# Binding a strand edge of a DUF4376 domain

A methionine on one of the target's strands lay at the heart of this site, with a leucine and two phenylalanines of the starting binder gathered around it. The target was a DUF4376 domain-containing protein from Comamonadaceae, and the design an 87-residue minibinder.

Target sequence: MLMRPFAIVDAHGKLVMSGMSPQPPACPEACTLLGTEPPSPTSFWDFATQAWCEPSPRPSARHVFDWPSHSWIDPRTLAEIKADQQAAISAEGRRRAAALTAGYPDFEQKTWPTQEREALAWEVNPAAPTPFLDGIAAVRGIPATEMRAKTLAAVNAFRQASQYLVGTRQALRDAIEAATTAEAVQAITWPNDPTTTDAP

Starting design: DDDLTFEIRFSKDKDDDIEREDVSGIRVRDIDRALLNLAGLERIESAAERIMRRRGADRLELRFYRGGEVSHIFRFPNNDLNDDDDD

The two are predicted to dock like this:
Amino acid sequence: MLMRPFAIVDAHGKLVMSGMSPQPPACPEACTLLGTEPPSPTSFWDFATQAWCEPSPRPSARHVFDWPSHSWIDPRTLAEIKADQQAAISAEGRRRAAALTAGYPDFEQKTWPTQEREALAWEVNPAAPTPFLDGIAAVRGIPATEMRAKTLAAVNAFRQASQYLVGTRQALRDAIEAATTAEAVQAITWPNDPTTTDAP
Amino acid sequence: DDDLTFEIRFSKDKDDDIEREDVSGIRVRDIDRALLNLAGLERIESAAERIMRRRGADRLELRFYRGGEVSHIFRFPNNDLNDDDDD
């Protein structure tokens, strides 16, 4: 008894069953009976080319295979993709901001507005009193003028770094809002920090 | 007919291996007639789905024997590409 190959596929070419049989099996109205077996368990039938095809690799765990198109799609709306990207941009901004302050205890950070006010006033007027900075200098055993100069330098550096972080996050947010495709949205990420490169 | 038997072969791991379970004595009274009948085909498909689910199988092959020679082979692929059953 000669067995013959067969396959049954649905309207999109999705494999229902296959095998070998002396007679072709019954085929549901919504399905198509083929006289050939698929090359692999994951093969689907392409009615346009009349051939077995293999799905492309799944791009990510999030992607869903769309049987009408035989392609992997991201099921999120553009709005959902934008919301996810905005959250990622904000999280990276928070991480970078935390790095600016990571070397300092919370109780010192709480005094920074007072130190900044004194340093900036002193920059404008050398006769301006700096009682908080002077007190710190006394305990440290360093000249008050040295403490003032070091504090002013740190204030300026922190301002510059903070301006970069705030400006960058807002520019990335604006770019994400303006983007019109999922690919464009997902390409919007924090730029590499030039001050952290290995180059001198 | 008493000389009709079948064998179940299945795989639990993707593309690595097909585990075999030889289950003799299970009868389909007329496999040829069952295949020409949509209700018979649906019963075979439903049984295959239950076996695959019970065993956690990725693939299933049913082999039917008549007089010691294979007469029918049915293959049920795991083509649920959207299945997220990662363990």
């Amino acid at each position: 008894m000669l067995m013959r190959p067969f396959a049954i596929v649905d309207a999109h070419g999705k494999l229902v069953m296959s095998g070998m049989s002396p007679q072709p099996p019954a085929c549901p109205e919504a399905c198509t009976l083929l006289g050939t077996e698929p090359p692999s368990p994951t093969s689907f039938w392409d009615f346009a080319t009349q051939a077995w095809c293999e799905p492309s690799p799944r791009p990510s765990a999030r992607h869903v295979f769309d049987w009408p198109s035989h392609s992997w799609i991201d099921p999120r709306t553009l709005a959902e993709i934008k919301a996810d990207q905005q959250a990622a941009i904000s999280a990276e901004g928070r991480r970078r901001a935390a790095a600016l302050t990571a070397g300092y205890p919370d109780f010192e950070q709480k005094t920074w507005p007072t130190q900044e006010r004194e340093a900036l006033a002193w920059e404008v007027n050398p006769a301006a009193p700096t009682p908080f900075l002077d007190g710190i200098a006394a305990v440290r055993g360093i000249p008050a003028t040295e403490m003032r100069a070091k504090t002013l330098a740190a204030v300026n550096a922190f301002r510059q770094a903070s301006q970069y972080l705030v400006g960058t996050r807002q520019a990335l947010r604006d770019a994400i809002e303006a983007a019109t495709t999922a690919e464009a949205v997902q390409a919007i990420t924090w730029p590499n920090d030039p001050t952290t490169t290995d180059a001198p | 007919d008493d000389d009709l038997t079948f064998e179940i072969r299945f795989s639990k791991d993707k593309d690595d291996d097909i585990e075999r379970e030889d289950v003799s004595g299970i009868r389909v009274r007329d496999i040829d007639r069952a295949l020409l009948n949509l209700a018979g085909l649906e019963r075979i498909e439903s049984a295959a789905e239950r076996i695959m689910r019970r065993r956690g199988a990725d693939r299933l092959e049913l082999r039917f024997y008549r007089g010691g020679e294979v007469s029918h082979i049915f293959r049920f692929p795991n083509n649920d590409l959207n299945d997220d059953d990662d363990d």

Binding was never measured; every structure and outcome here was a computed prediction. In each round a script made replacements in the working design, the best binder so far, and they were carried forward only if the prediction improved.

## The paired strands and their flanks

Round 1 made L36M and I73Y. Binder L36, in a loop, had grazed target Q23 and A26, while I73, on the third strand, lay against target M20 and shared a backbone hydrogen bond with it. The pair produced looser predicted binding than the working design. Y73 kept those contacts and added target G19 and a hydrogen bond to E37, so the contacts did not explain the decline.

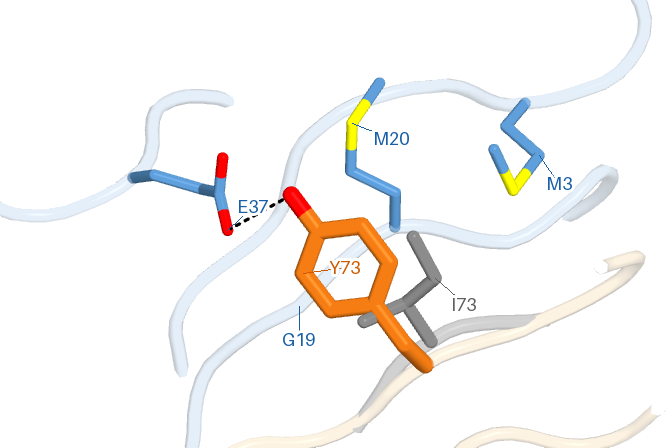
I73Y beside target G19, M20 and E37, with the old side chain gray, the new one orange and target residues blue. These views use one predicted model apiece and draw its polar contacts as dashes; a bond that most other predictions lack is treated as absent in the text.

Round 2 combined S71L, I73Y and F74V on that strand. S71 had brushed target M3 and M20 to P22, I73 had met M20, and F74 had covered F6 and M17. In silico, affinity declined. V74 no longer reached target M17, and contacts with P25 and P41 disappeared elsewhere. Valine may have been too short, though its effect was not isolated.

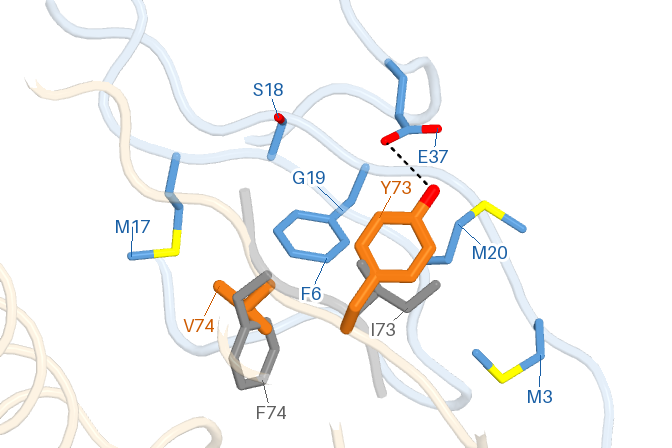
I73Y and F74V with target F6, M17, M20 and E37.

Round 3 paired L41V, in the first helix, with S71V. L41 had rested on target M17, whereas S71 made only glancing contacts. Neither variant nor working design was the better predicted binder. V41 touched target A26 instead, perhaps trading one small nonpolar contact for another.

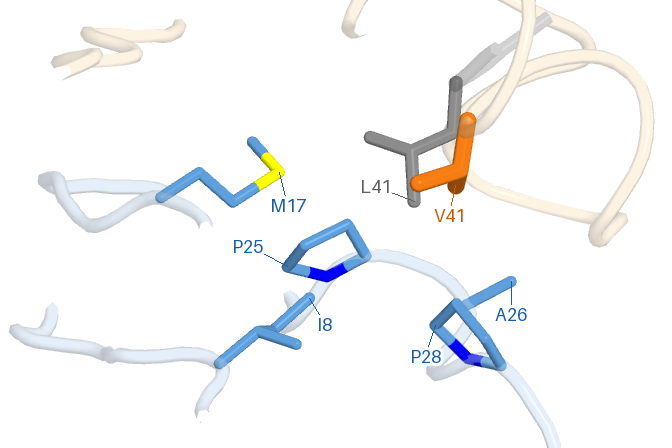
L41V with target M17 and A26.

Round 4 tried L35A, F74Y and R75S. Loop residue L35 had engaged target P25 and the A26 backbone, F74 had covered F6 and M17, and R75 had bonded to the S18 backbone and formed a salt bridge with E37. Together they produced about equivalent modelled binding. Y74 kept both partners, S75 kept only the backbone bond, and binder A34 took over the bond to target A26. The salt bridge appeared dispensable in this combination.

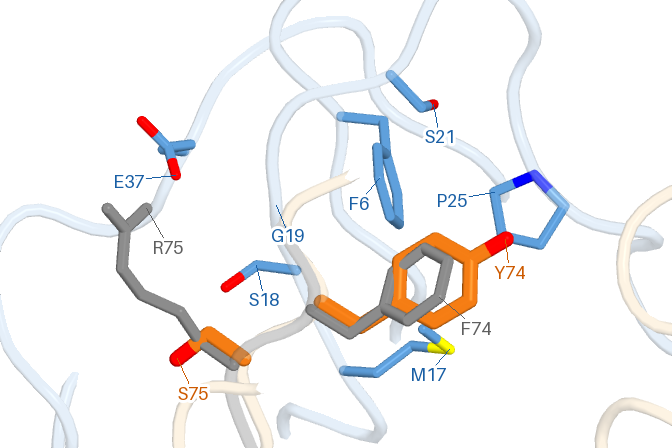
F74Y and R75S with target F6, M17, S18 and E37.

## The aromatic pocket and the proline-rich loop

Round 5 introduced E45P, R75E and L81R. E45 had skimmed target V16 and M17, R75 had paired with E37, and L81, in the binder's tail, had occupied a pocket of target P55, F65, W67 and W72. Computed affinity fell sharply. R81 left the pocket, E75 faced the like charge of target E37, and P45 made no lasting contact. Lost burial, repulsion and a proline within a helix were all plausible causes.

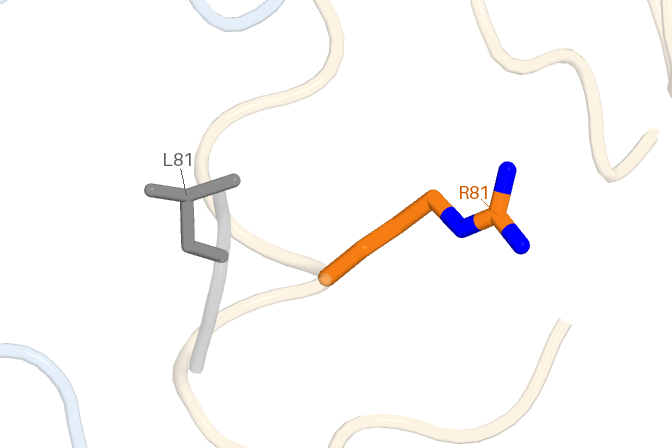
L81R, with the old binder laid onto the new pose and no target residue near enough to draw.

Round 6 made L35W, S71Y and N79V. L35 had held target P25 and A26, S71 was peripheral, and tail residue N79 had touched target K14 and hydrogen-bonded to the L15 backbone. Of the two designs, the working design was the better predicted binder. W35 reached target F6, S21 and P25, and Y71 reached M1, but the bonds to A26 and L15 vanished, possibly outweighing the added packing.

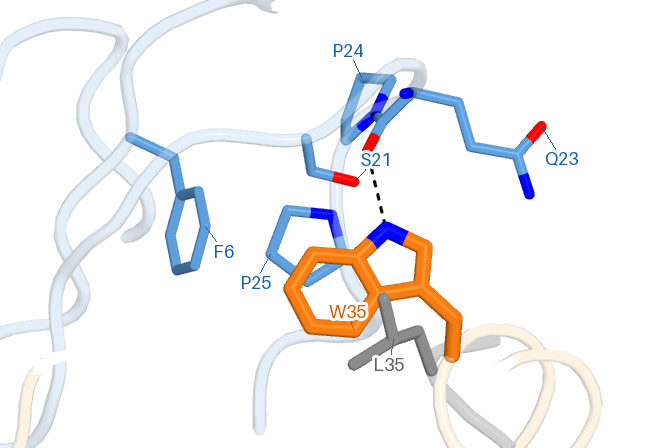
L35W with target F6, S21 and P25.

Round 7 brought L35F, V70E and L81F. L35 had leaned on target P25, V70 had grazed M3, and L81 had sat in the pocket. The replacements produced roughly equivalent predicted binding. F35 spread over target S21 and Q23 to P25, and F81 kept the pocket while adding T42. The pocket seemed to accept a ring without clearly rewarding it.

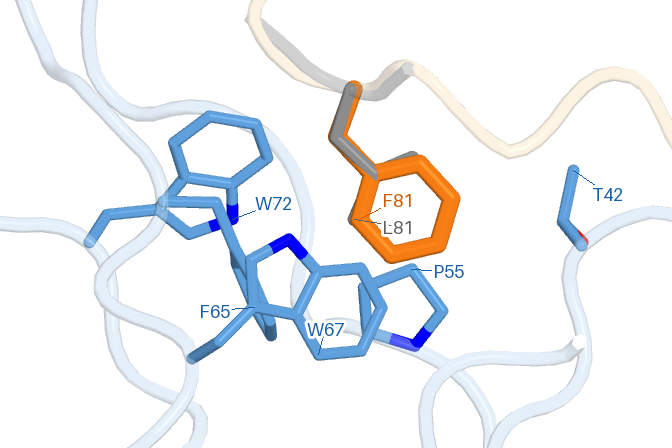
L81F with target T42, P55, F65, W67 and W72.

Round 8 combined L35A, L41F and H72I. L35 had contacted target P25 and A26, L41 had met M17, and strand residue H72 had lain against S21 and P22. In silico, affinity dropped steeply. The binder could not be placed reliably, leaving no contacts to interpret. Since L35A had been tolerated in round 4, suspicion fell on the bulkier F41 or the loss of H72.

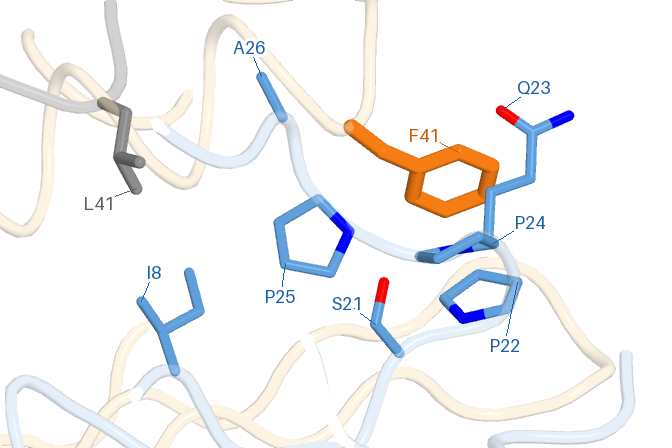
L41F, laid onto the earlier design's pose, with target I8 and S21 to A26.

Round 9 tried S71A, L81Y and D83E. L81 had filled the pocket, S71 had only brushed the target, and D83 had no stable partner. Neither design emerged as the better predicted binder. Y81 retained the pocket and hydrogen-bonded to the target's T42 backbone, a gain perhaps offset by the cost of taking its hydroxyl out of water.

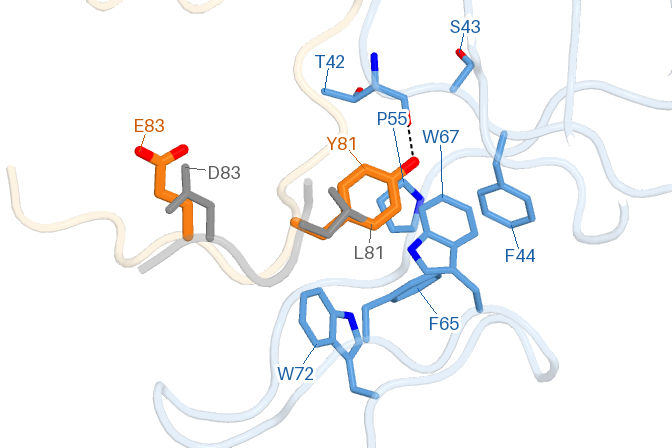
L81Y and D83E with target T42, P55, F65, W67 and W72.

## The binder's helix and third strand

Round 10 joined D15A, at a loop position without steady target contact, to L41V, where leucine had touched target M17. The pair produced essentially unchanged modelled binding. V41 again shifted to target A26 and A15 stayed unengaged, consistent with an even exchange.

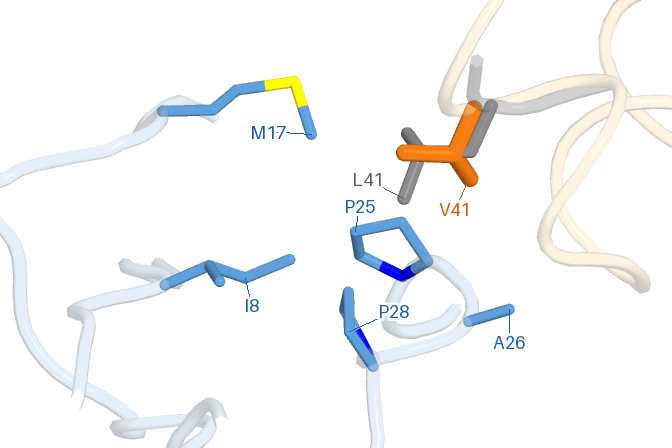
L41V with target I8, M17 and A26.

Round 11 made L35Y, E45R and P77V. L35 had engaged target P25 and A26, E45 had skimmed V16 and M17, and strand residue P77 had touched L15 and P41. Computed affinity improved, and this variant became the working design. Y35 lay along target S21 and Q23 to P25, R45 settled against V16 and M17, and V77 kept proline's partners. Aromatic rings suit proline-rich surfaces, but F35 had made similar contacts without a gain, so arginine's long side chain or valine's preference for strands may have contributed.

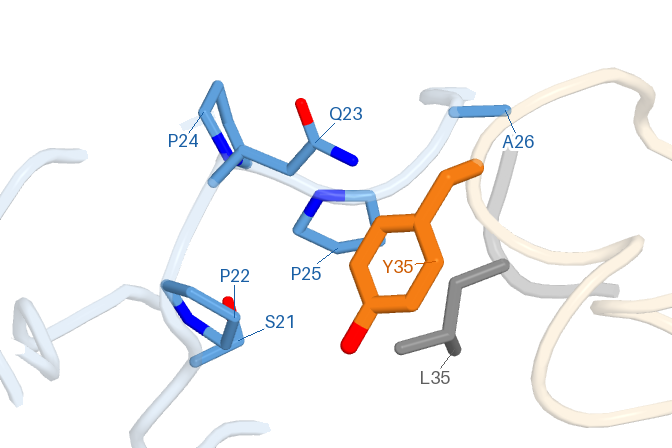
L35Y with target S21, Q23, P24 and P25.

Round 12 paired V70K with R75L. V70 had grazed target M3, and R75 had bonded to S18 and E37. The working design was by far the better predicted binder. K70 remained marginal, and L75 kept the backbone bond without the salt bridge. Binder R45 and V77 also lost target M17 and L15, respectively. Because serine had been tolerated at 75, this wider loosening may have mattered more than the missing charge alone.

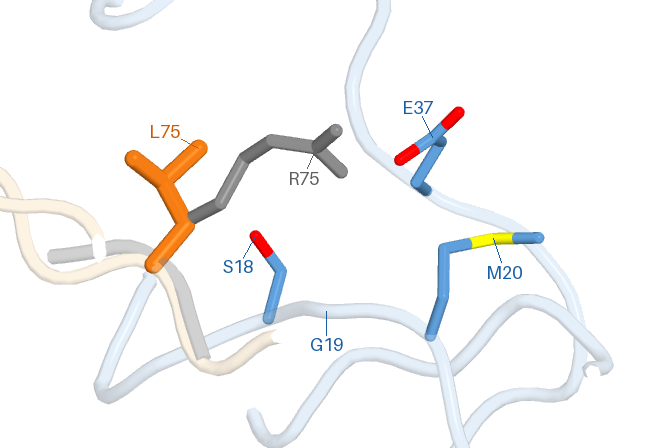
R75L with target S18 and E37.

Round 13 introduced L41K and I73G, where the old side chains had rested on target M17 and M20, respectively. They produced much looser predicted binding, with no trustworthy placement of the binder. Lysine brought charge to a nonpolar contact, and glycine removed a side chain while making the strand more flexible; either could have been responsible.

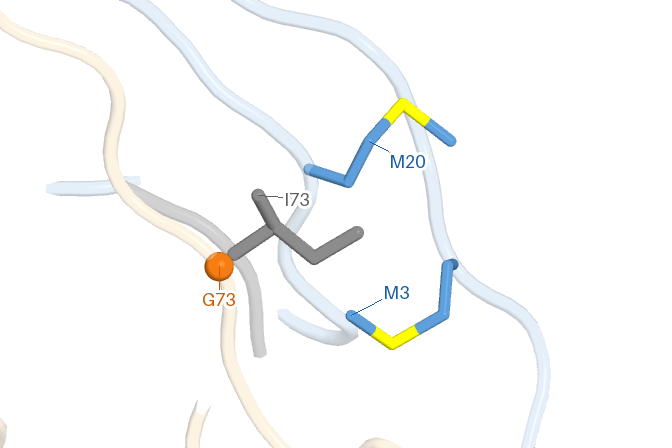
I73G with target M3 and M20.

Round 14 tried A34T and F74L. Loop residue A34 had bonded to the target's A26 backbone, and F74 had covered F6 and M17. In silico, affinity rose, and both replacements entered the working design. L74 kept both partners. T34 made no lasting contact, but Y35 now hydrogen-bonded to the backbones of target Q23 and A26, and binder L36 settled against Q23. Either a reseated loop or a better fit by leucine could have explained the gain.

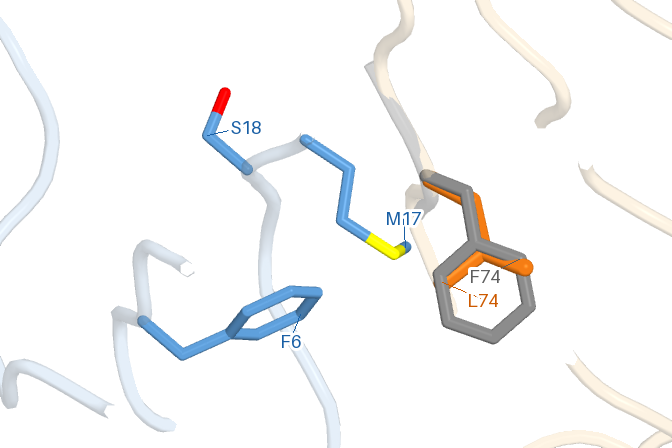
F74L with target F6, M17 and S18.

Round 15 combined L41V with D85S. L41 had contacted target M17, while D85, in the tail, had no regular partner. Neither design was predicted to bind better. V41 moved to target A26, S85 stayed free, and binder L74 lost M17, suggesting some slack in the packing around that methionine.

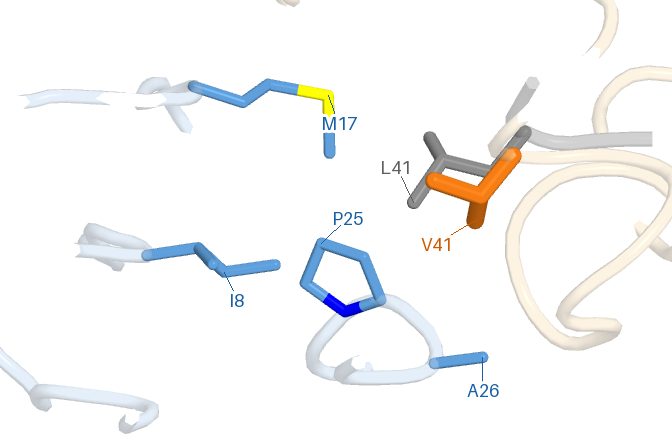
L41V with target M17, P25 and A26.

## The target's loop from P22 to P28

Round 16 made L36I and D85S. L36 had leaned on target Q23, and D85 had been unengaged. The pair produced comparable modelled binding. I36 took over the backbone bond to target A26 from binder Y35, and T34 bonded to Q23, so the loop apparently found an equivalent arrangement.

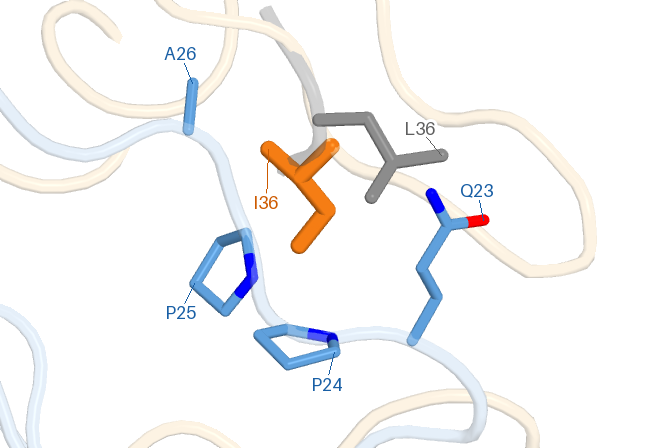
L36I with target Q23 to A26.

Round 17 brought L38Y, L74F and F76L. Helix residue L38 had spanned target A26, C27 and P28, L74 had covered F6 and M17, and F76 had touched M17. Computed affinity declined. Both strand positions kept their partners, but Y38 reached only target P28, and binder Y35 lost its hydrogen bonds. The larger ring at 38 may have displaced the neighbouring loop, although reverting position 74 could also have done so.

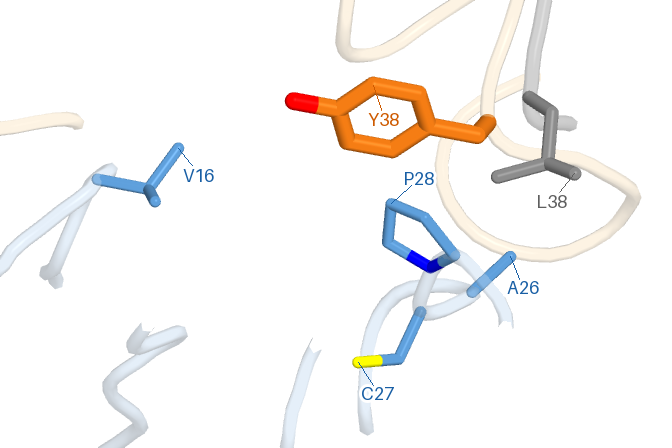
L38Y with target A26, C27 and P28.

Round 18 paired Y35K with S71F. Y35 had contacted target S21, Q23, P25 and A26, while S71 had lain at the margin. Neither design was the better predicted binder. K35 and F71 only brushed the target, but binder T34 and L36 supplied backbone bonds to Q23 and A26, which probably compensated.

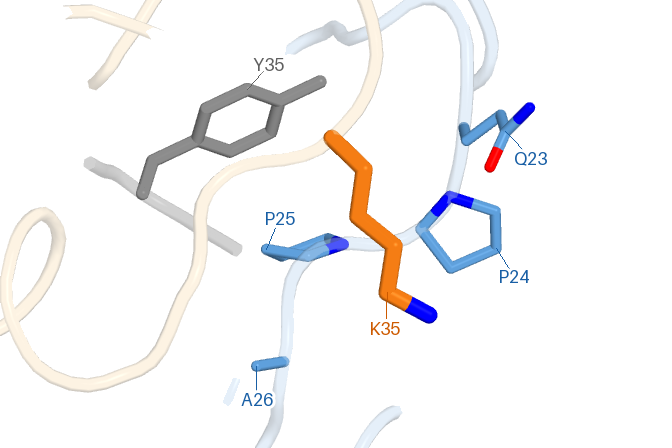
Y35K with target Q23 to A26, the old binder laid onto the new pose.

## The interface as a whole

The best design came from round 14. It carried A34T, L35Y, E45R, F74L and P77V, had a confidently modelled interface, and was predicted to bind better than the start.

Final design: DDDLTFEIRFSKDKDDDIEREDVSGIRVRDIDRTYLNLAGLERIRSAAERIMRRRGADRLELRFYRGGEVSHILRFVNNDLNDDDDD

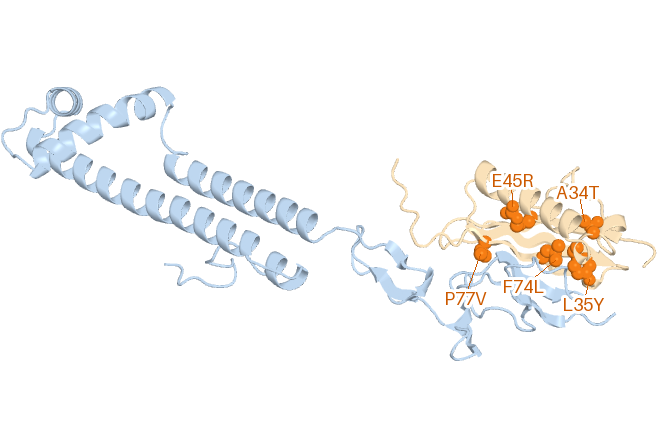
The final complex, with the target pale blue, the binder pale orange and side chains that differ from the start as orange spheres.

The predictions favored a binder strand paired through positions 73 and 75 with the backbone of target M20 and S18. The best version had isoleucine at 73, arginine at 75 facing target E37, and nonpolar L41, L74 and F76 around target M17; valine also served at 41. On one flank, the aromatic pocket accepted leucine, phenylalanine or tyrosine at binder position 81, with N79 and N82 bonding to the target backbone nearby. On the other, the predictions favored binder L38 and a backbone bond to target A26 from position 34, 35 or 36, with considerable freedom in the side chain at 35.

The replacements to avoid were all tested in combination, so individual blame remained uncertain. The largest predicted losses accompanied phenylalanine or lysine at 41, proline at 45, lysine at 70, isoleucine at 72, glycine at 73, glutamate or leucine at 75, and arginine at 81. Smaller losses accompanied, among others, tryptophan at 35, tyrosine at 38 or 73, and valine at 74 or 79.